# Side-chain changes in a nanobody against a DUF1902 protein

The target is a DUF1902 domain-containing protein from Pelistega.

Target sequence: MFKYRVGLPFWRSLARMGITLSVMIEVLHDNEANVFVVTSPNLHGLIVEASDIKALLHEIHSSIDELLYEELSHQVNVNIKIAGVAYV

Starting nanobody, numbered sequentially like the target: EVQLVESGGGLVQAGGSLRLSCAASGFTFKIPNMTWYRQAPGKEREWVAAITRSGYTNYADSVKGRFTISRDNSKNTVYLQMNSLKPEDTAVYYCNVATLSPGYTRYSYWGQGTQVTVSS

Structure prediction before any mutation:
């Protein structure tokens, strides 16, 4: 399956043609604050926080969908890849 | 009734500073994330900065090092300190709150916007 990373040349045009986009995420688990924080190196507006994994997953998907809709005015197919996990 | 009210916009010379505020009211639960967007005439809305409930921040590359987002949870208010302003920062600035409700339905709330104009 061909996937094209958000942020690479022509990514908006390829997405509008129906190509699946790839979004990388980085997950931070803060043990003292008891939260998970997710950011993305290639979808820069993505920042979500939740203390529950189920809520975190819903926030990630919802946030990605909204950010990409704001960029494209078009619903797109997205594949999410974990780029890294960190603990503090 | 949920309301977000932006304030602090105005006209400023390039190199100057402004501090925007976004006051949130009508929420019956903790506000997890607060986000600033901006939209210049004839352009698409652009994400600027966000802060989580616990204080984690992220910034668009175009504003890193110049803008600082902060929050005062006791007032349900988020601030955007804008330093070293450039004419390219001219836009209407909007604050946004997105949250989950019971059943994992996501709600998104927007303010009316505040105009920032940076003269050269």
């Amino acid at each position: 399956m061909f996937k094209y990373r958000v942020g690479l040349p022509f990514w908006r045009s390829l997405a509008r043609m129906g190509i699946t986009l790839s979004v990388m995420i980085e997950v931070l688990h803060d043990n003292e604050a008891n939260v998970f924080v997710v950011t993305s190196p290639n979808l820069h507006g993505l920042i979500v926080e939740a203390s529950d994994i189920k809520a975190l997953l819903h926030e990630i998907h919802s946030s990605i969908d909204e950010l990409l809709y704001e960029e494209l005015s078009h619903q797109v197919n997205v594949n999410i890849k974990i780029a890294g996990v960190a603990y503090v | 009734e949920v309301q977000l009210v932006e304030s602090g916009g105005g006209l400023v010379q390039a190199g100057g500073s402004l501090r925007l505020s976004c006051a949130a009211s009508g929420f019956t639960f903790k506000i997890p994330n607060m986000t600033w967007y901006r939209q210049a005439p004839g352009k698409e809305r652009e994400w600027v900065a966000a802060i989580t409930r616990s204080g984690y921040t992220n910034y668009a590359d175009s504003v890193k090092g110049r803008f600082t987002i902060s929050r005062d949870n006791s007032k349900n208010t988020v601030y955007l300190q804008m330093n070293s302003l450039k004419p390219e920062d001219t836009a209407v600035y909007y604050c946004n709150v997105a949250t989950l409700s019971p059943g994992y339905t996501r709600y998104s709330y927007w303010g009316q916007g505040t105009q920032v104009t940076v003269s050269s």

All structures and binding effects here are model predictions, so experiments might show something different.

## N58->D

Here's what N58->D does to this binder: it raises the predicted affinity. The binder's N58, in CDR2, hydrogen-bonds to the backbone of target H44. D58 gives up that bond and only grazes target T39, L46 and I47, so the contacts do not explain the gain. This variant replaces the starting design as the reference, the best design so far, on which further changes are made.

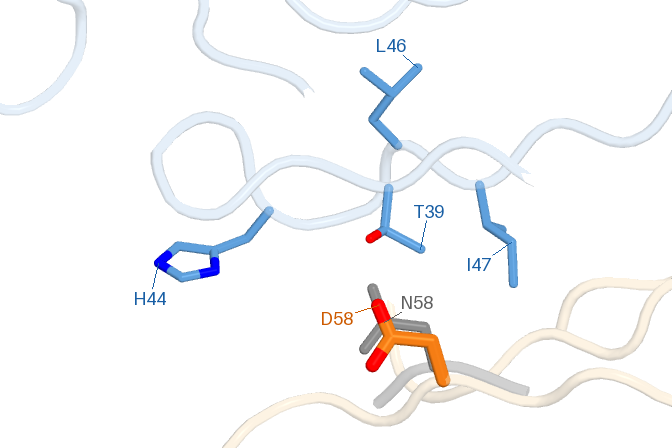
N58->D near target T39, H44, L46 and I47, with the old side chain gray, the new one orange and target residues blue. In every panel, a dashed line is a polar contact in that particular model; the text goes by what most predictions agree on, which may be fewer bonds.

## S54->T

Predicted binding after S54->T is about unchanged. In CDR2, S54 hydrogen-bonds to target E49 through both backbone and side chain. T54 loses the backbone bond but keeps the other, and rests against target V35 and E49. Serine and threonine both offer a hydroxyl to the carboxylate, which may be why they are interchangeable. The reference keeps S54.

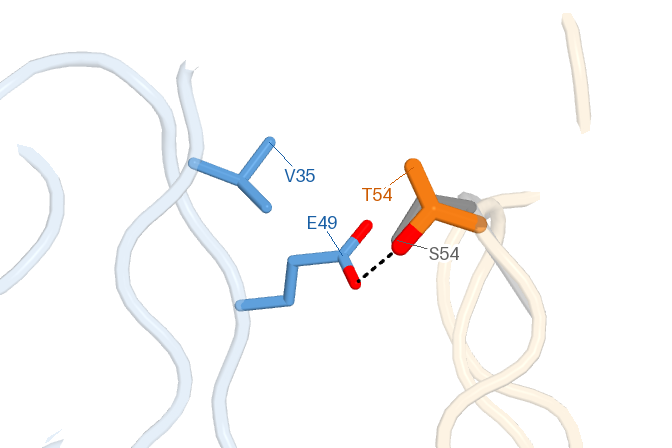
S54->T beside target V35 and E49.

## N33->I

N33->I is predicted to improve binding. In the reference, this CDR1 asparagine only brushes the target strand at I47, V48 and E49. I33 packs against target I47 and V48, and the binder's R53 gains a backbone hydrogen bond to target E49. A branched hydrocarbon probably suits this nonpolar patch better than an amide, which is costly to strip of water. I33 joins the reference.

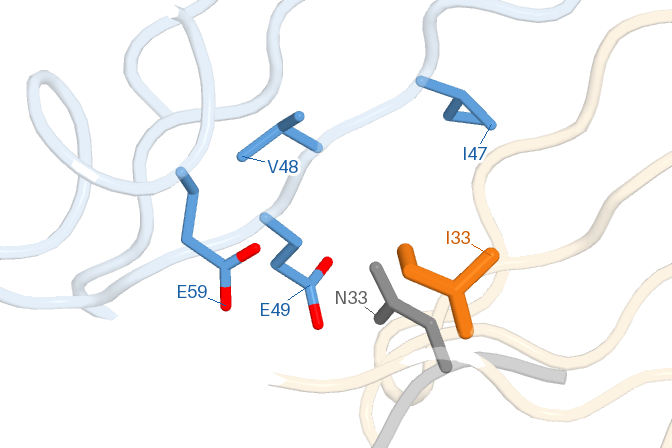
N33->I with target I47, V48, E49 and E59.

## L100->R

Under L100->R, the computed affinity hardly moves. L100, in CDR3, lies against H58 and E59 on a target helix. R100 trades that packing for a salt bridge with E59, while the binder's Y104 and R106 lose their packing on target H58 and S62, respectively. The new charge pair may simply offset those losses. The reference stays as it is.

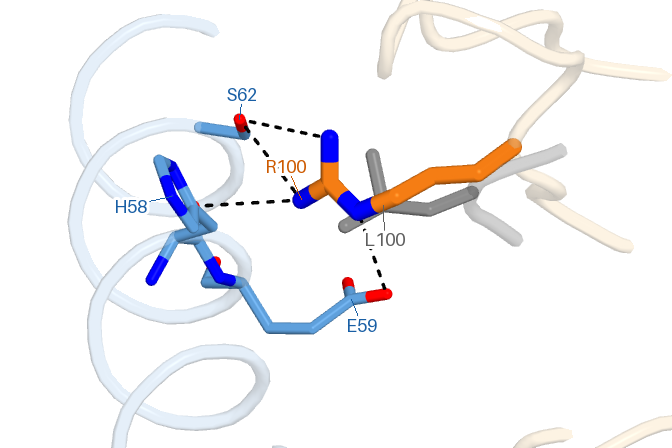
L100->R with target H58, E59 and S62.

## I33->Y, D58->T and R106->K

With I33->Y, D58->T and R106->K together, the predicted affinity is far lower than the reference's. The variant has no reliable pose, so its contacts cannot be read. In the reference, I33 packs on target I47 and V48, and D58 skims target T39 and I47. CDR3's R106 forms salt bridges with target E59 and E66, lies against S62 and S63, and hydrogen-bonds to S63.

Tyrosine might crowd the strand, and lysine might not span the helix as arginine's broad guanidinium does, but no change can be singled out. None is kept.

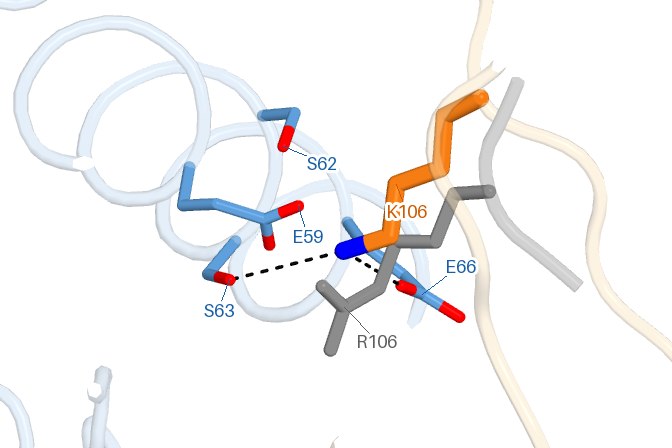
R106->K with target E59, S62, S63 and E66.

## I33->L

Here's what I33->L does: it lowers the modelled affinity. L33 still packs on target I47 but no longer on V48. The binder's W47, Y56 and Y104 pick up packing, while its T52 loses packing on target I47, its L100 on target H58, and its Y56 loses a hydrogen bond to target D30. Leucine is about as hydrophobic as isoleucine but branches farther from the backbone, so shape is the likely issue. I33 stays.

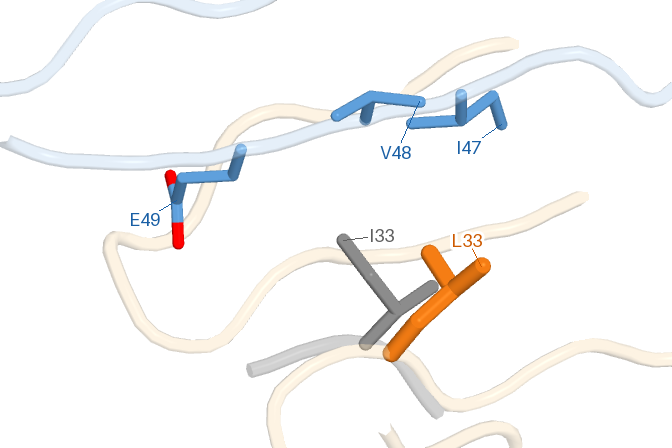
I33->L against target I47, V48 and E49.

## P32->I, G55->Y and L100->R

Binding after P32->I, G55->Y and L100->R is predicted to improve. In CDR1, P32 hardly reaches target E49, whereas I32 packs against it. CDR2 position 55 has no steady target contact as either glycine or tyrosine. R100 gives up leucine's contact with target H58, but packs on target A50 and E59, forms a salt bridge with E59 and hydrogen-bonds to the backbone of E49. The binder's W47 and Y104 gain packing on target H44 and A55, respectively, and its R53 loses the backbone bond to E49.

L100->R alone was neutral, so the gain appears to need at least one of the other changes, perhaps to help arginine link strand and helix. All three enter the reference.

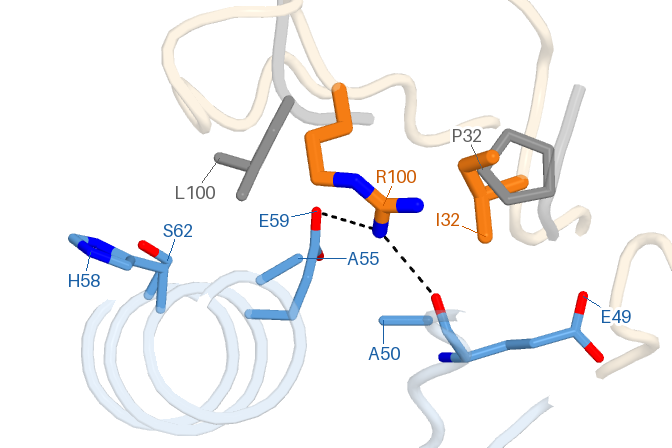
L100->R and P32->I with target E49, A50, A55, H58, E59 and S62.

## Y107->K

Y107->K has essentially no effect on predicted binding. Neither side chain at this CDR3 position holds a contact with the target, although the neighboring R106 gains a hydrogen bond to target S63. A positive charge without a partner seems to add little. The reference keeps Y107.

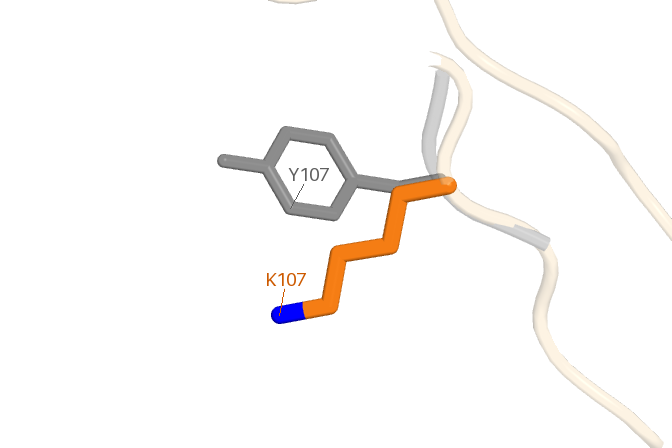
Y107->K, with no target residue close enough to be drawn.

## I32->P, T52->L and R100->K

Under I32->P, T52->L and R100->K, the computed affinity drops sharply, and the pose shifts. P32 packs on target V35 and E49, where I32 packed on E49 alone. In CDR2, T52 packs on target I47 and E49 and hydrogen-bonds to E49, whereas L52 has no hydroxyl and lies against target V37 instead. K100 keeps the salt bridge with target E59 but loses arginine's contacts with target A50 and the E49 backbone.

The binder's R53, Y56 and D58 find new partners, but its I33, A50 and S54 lose contacts along target I47 to E49. A disturbed grip on this strand is a plausible cause, though the changes cannot be separated. None is carried forward.

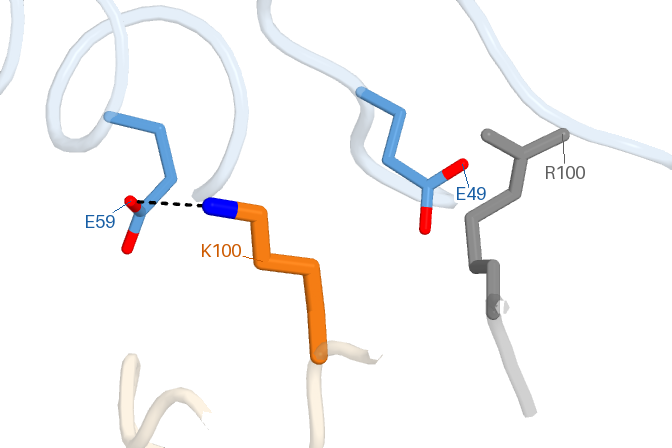
R100->K with target E49 and E59, the old binder laid onto the new pose.

## Y56->H

The Y56->H variant's predicted affinity seems about the same as the reference's. Y56, in CDR2, packs on target L28, D30 and V37 and hydrogen-bonds to D30. H56 reproduces all of this, and the binder's Y104 gains a hydrogen bond to target D52. A flat ring with a hydrogen-bond donor may be what this site needs. The reference retains Y56.

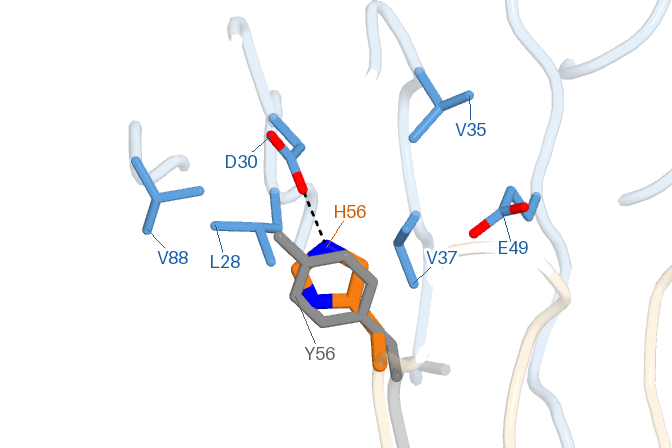
Y56->H among target L28, D30, V35 and V37.

## S54->M

Here's what S54->M does to the binder: it reduces the expected affinity. M54 packs on target V35 and E49 and keeps the backbone bond to E49, but the side-chain bond is gone. The binder's R53 and R106 gain hydrogen bonds, while its I33 slips off target V48. Threonine kept the hydroxyl and was tolerated, which suggests that extra packing cannot replace that group. S54 stays.

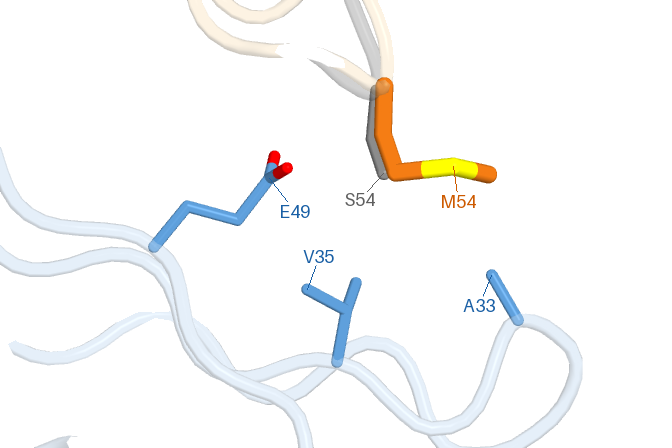
S54->M with target A33, V35 and E49.

## Y56->F

Modelled binding after Y56->F is reduced. F56 packs on target L28, V37, T39 and I47 but, lacking a hydroxyl, loses the bond to target D30. The binder's R53 and R106 again gain hydrogen bonds, but I33 loses target V48 and R106 loses its salt bridge with target E59. Set beside histidine, this points to the D30 bond as a useful part of the ring's role. The change is dropped.

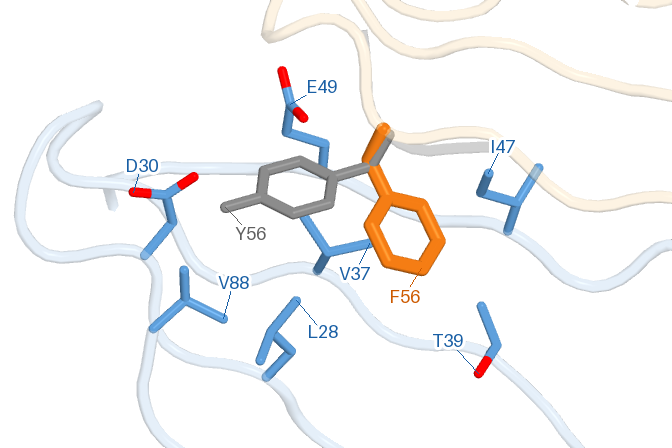
Y56->F with target L28, D30, V37, T39 and I47.

## I33->M

I33->M is predicted to weaken binding. Like leucine, methionine reaches target I47 but not V48. The binder's I32 also loses its packing on target E49, and the binder's A50 on target I47. A flexible, unbranched chain probably seats this region less snugly than isoleucine, which stays in the reference.

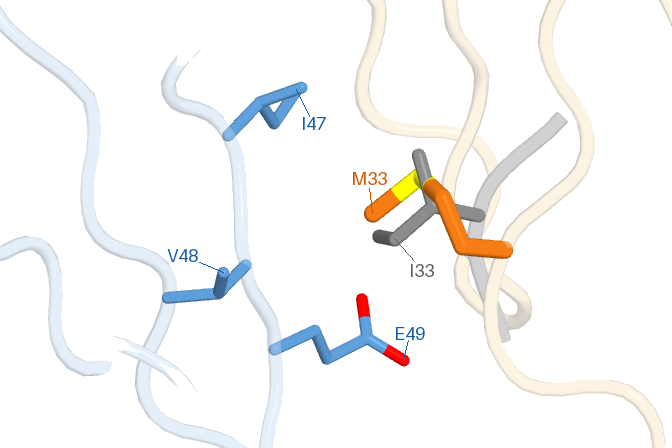
I33->M against target I47, V48 and E49.

## S108->H

Under S108->H, the predicted affinity holds roughly steady. Both side chains at this CDR3 position hydrogen-bond to target E66, so one donor apparently stands in for another. The binder's R106 gains packing on target E59 while its I33 loses target V48, so losing that contact is not always costly. The reference keeps S108.

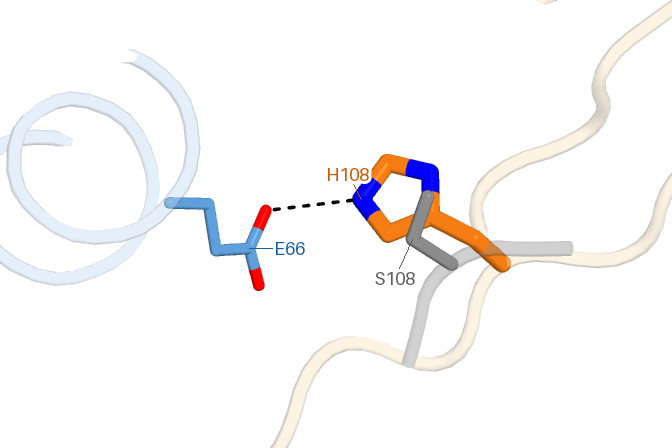
S108->H beside target E66.

## I33->N

The I33->N variant, which restores the starting residue, has a lower computed affinity than the reference. N33 hydrogen-bonds to the backbone of target I47 instead of packing on I47 and V48. The binder's D58 and R100 gain packing, but its I32 and A50 lose theirs, and R100 loses its bond to the target E49 backbone. The polar contact seems a poor exchange for isoleucine's fit, and I33 remains.

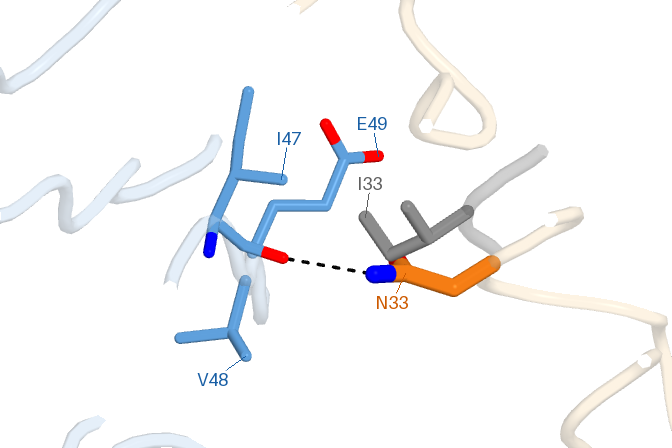
I33->N against target I47, V48 and E49.

## R53->H

Here's what R53->H does: it leaves the predicted affinity about unchanged. Either side chain at this CDR2 position makes only glancing contact with target E49, which may explain why arginine's charge is dispensable. The binder's S108 loses its bond to target E66 at no evident cost. The reference keeps R53.

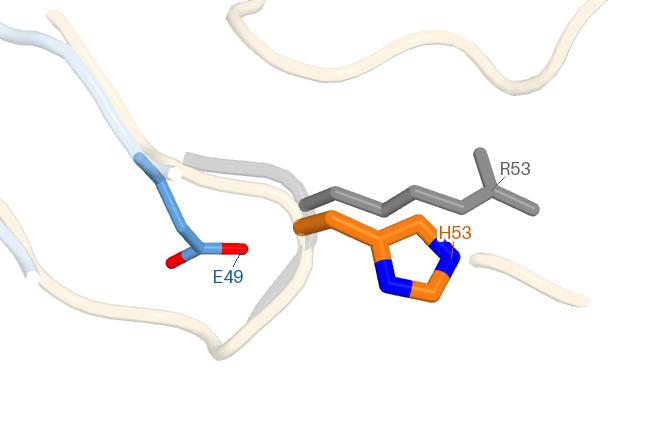
R53->H near target E49.

## Y56->M

Predicted binding after Y56->M is greatly reduced. M56 touches target T39, giving up tyrosine's packing on target L28, D30 and V37 and its bond to D30. Phenylalanine lacked the donor, and methionine lacks the ring as well, which plausibly accounts for the larger loss. Y56 stays.

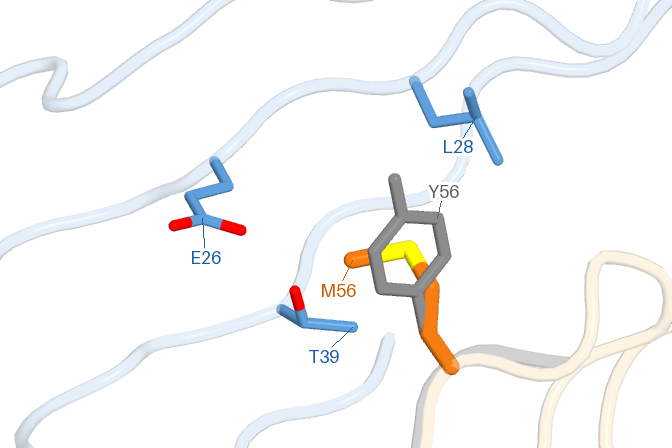
Y56->M with target E26, L28 and T39, the old binder laid onto the new pose.

## T52->H

T52->H weakens modelled binding severely. T52 sits against target I47 and E49 and hydrogen-bonds to E49, while the histidine variant has no dependable pose from which to read contacts. The ring may be too bulky for this spot, a reading consistent with the earlier variant containing L52, though that had other changes too. The reference keeps T52.

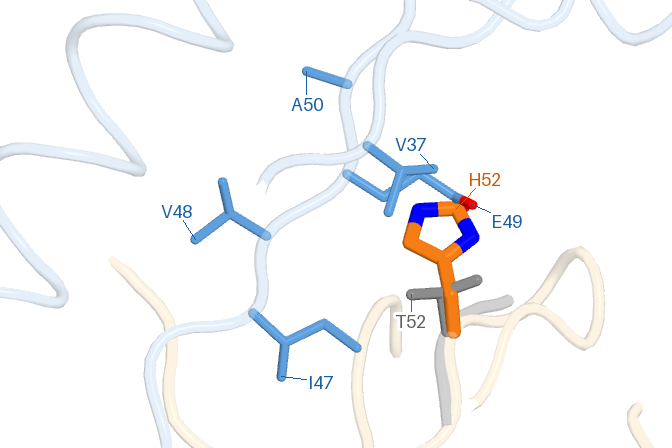
T52->H with target V37, I47, V48, E49 and A50, the variant laid onto the earlier design's pose.

## The resulting design

The best design carries P32->I, N33->I, G55->Y, N58->D and L100->R. It is predicted to bind far better than the starting nanobody, with moderate confidence in the modelled interface.

Final sequence: EVQLVESGGGLVQAGGSLRLSCAASGFTFKIIIMTWYRQAPGKEREWVAAITRSYYTDYADSVKGRFTISRDNSKNTVYLQMNSLKPEDTAVYYCNVATRSPGYTRYSYWGQGTQVTVSS

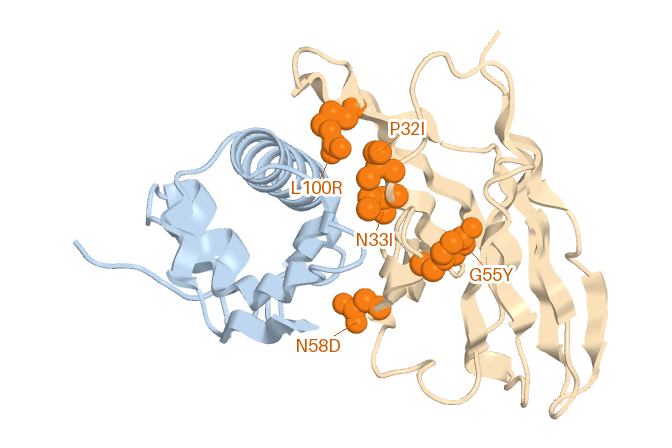
The whole final complex, with the target pale blue, the binder pale orange and side chains that differ from the start as orange spheres.

## What this target wants from a binder

The predictions favor a close fit along the target strand from I47 to E49. At binder position 33 they prefer isoleucine to leucine, methionine or asparagine. Around target E49 they favor small hydroxyl side chains: threonine at binder position 52, and serine or threonine at 54. Binder position 56 does best with a ring that can donate a hydrogen bond to target D30, either tyrosine or histidine.

On the target's acidic helix, the favored design places R100 against E59 and R106 against E59 and E66, with Y104 packing alongside. R100 is favored only in company with I32 and Y55, and R106 is never changed alone, so their individual worth is uncertain. Aspartate is preferred to asparagine at binder position 58 for no visible reason, while positions 53, 107 and 108 tolerate the substitutions tried.

The predictions argue against bulk at binder position 52, against trading the hydrogen-bond donors at 54 and 56 for hydrophobic packing, and especially against removing both ring and donor at 56.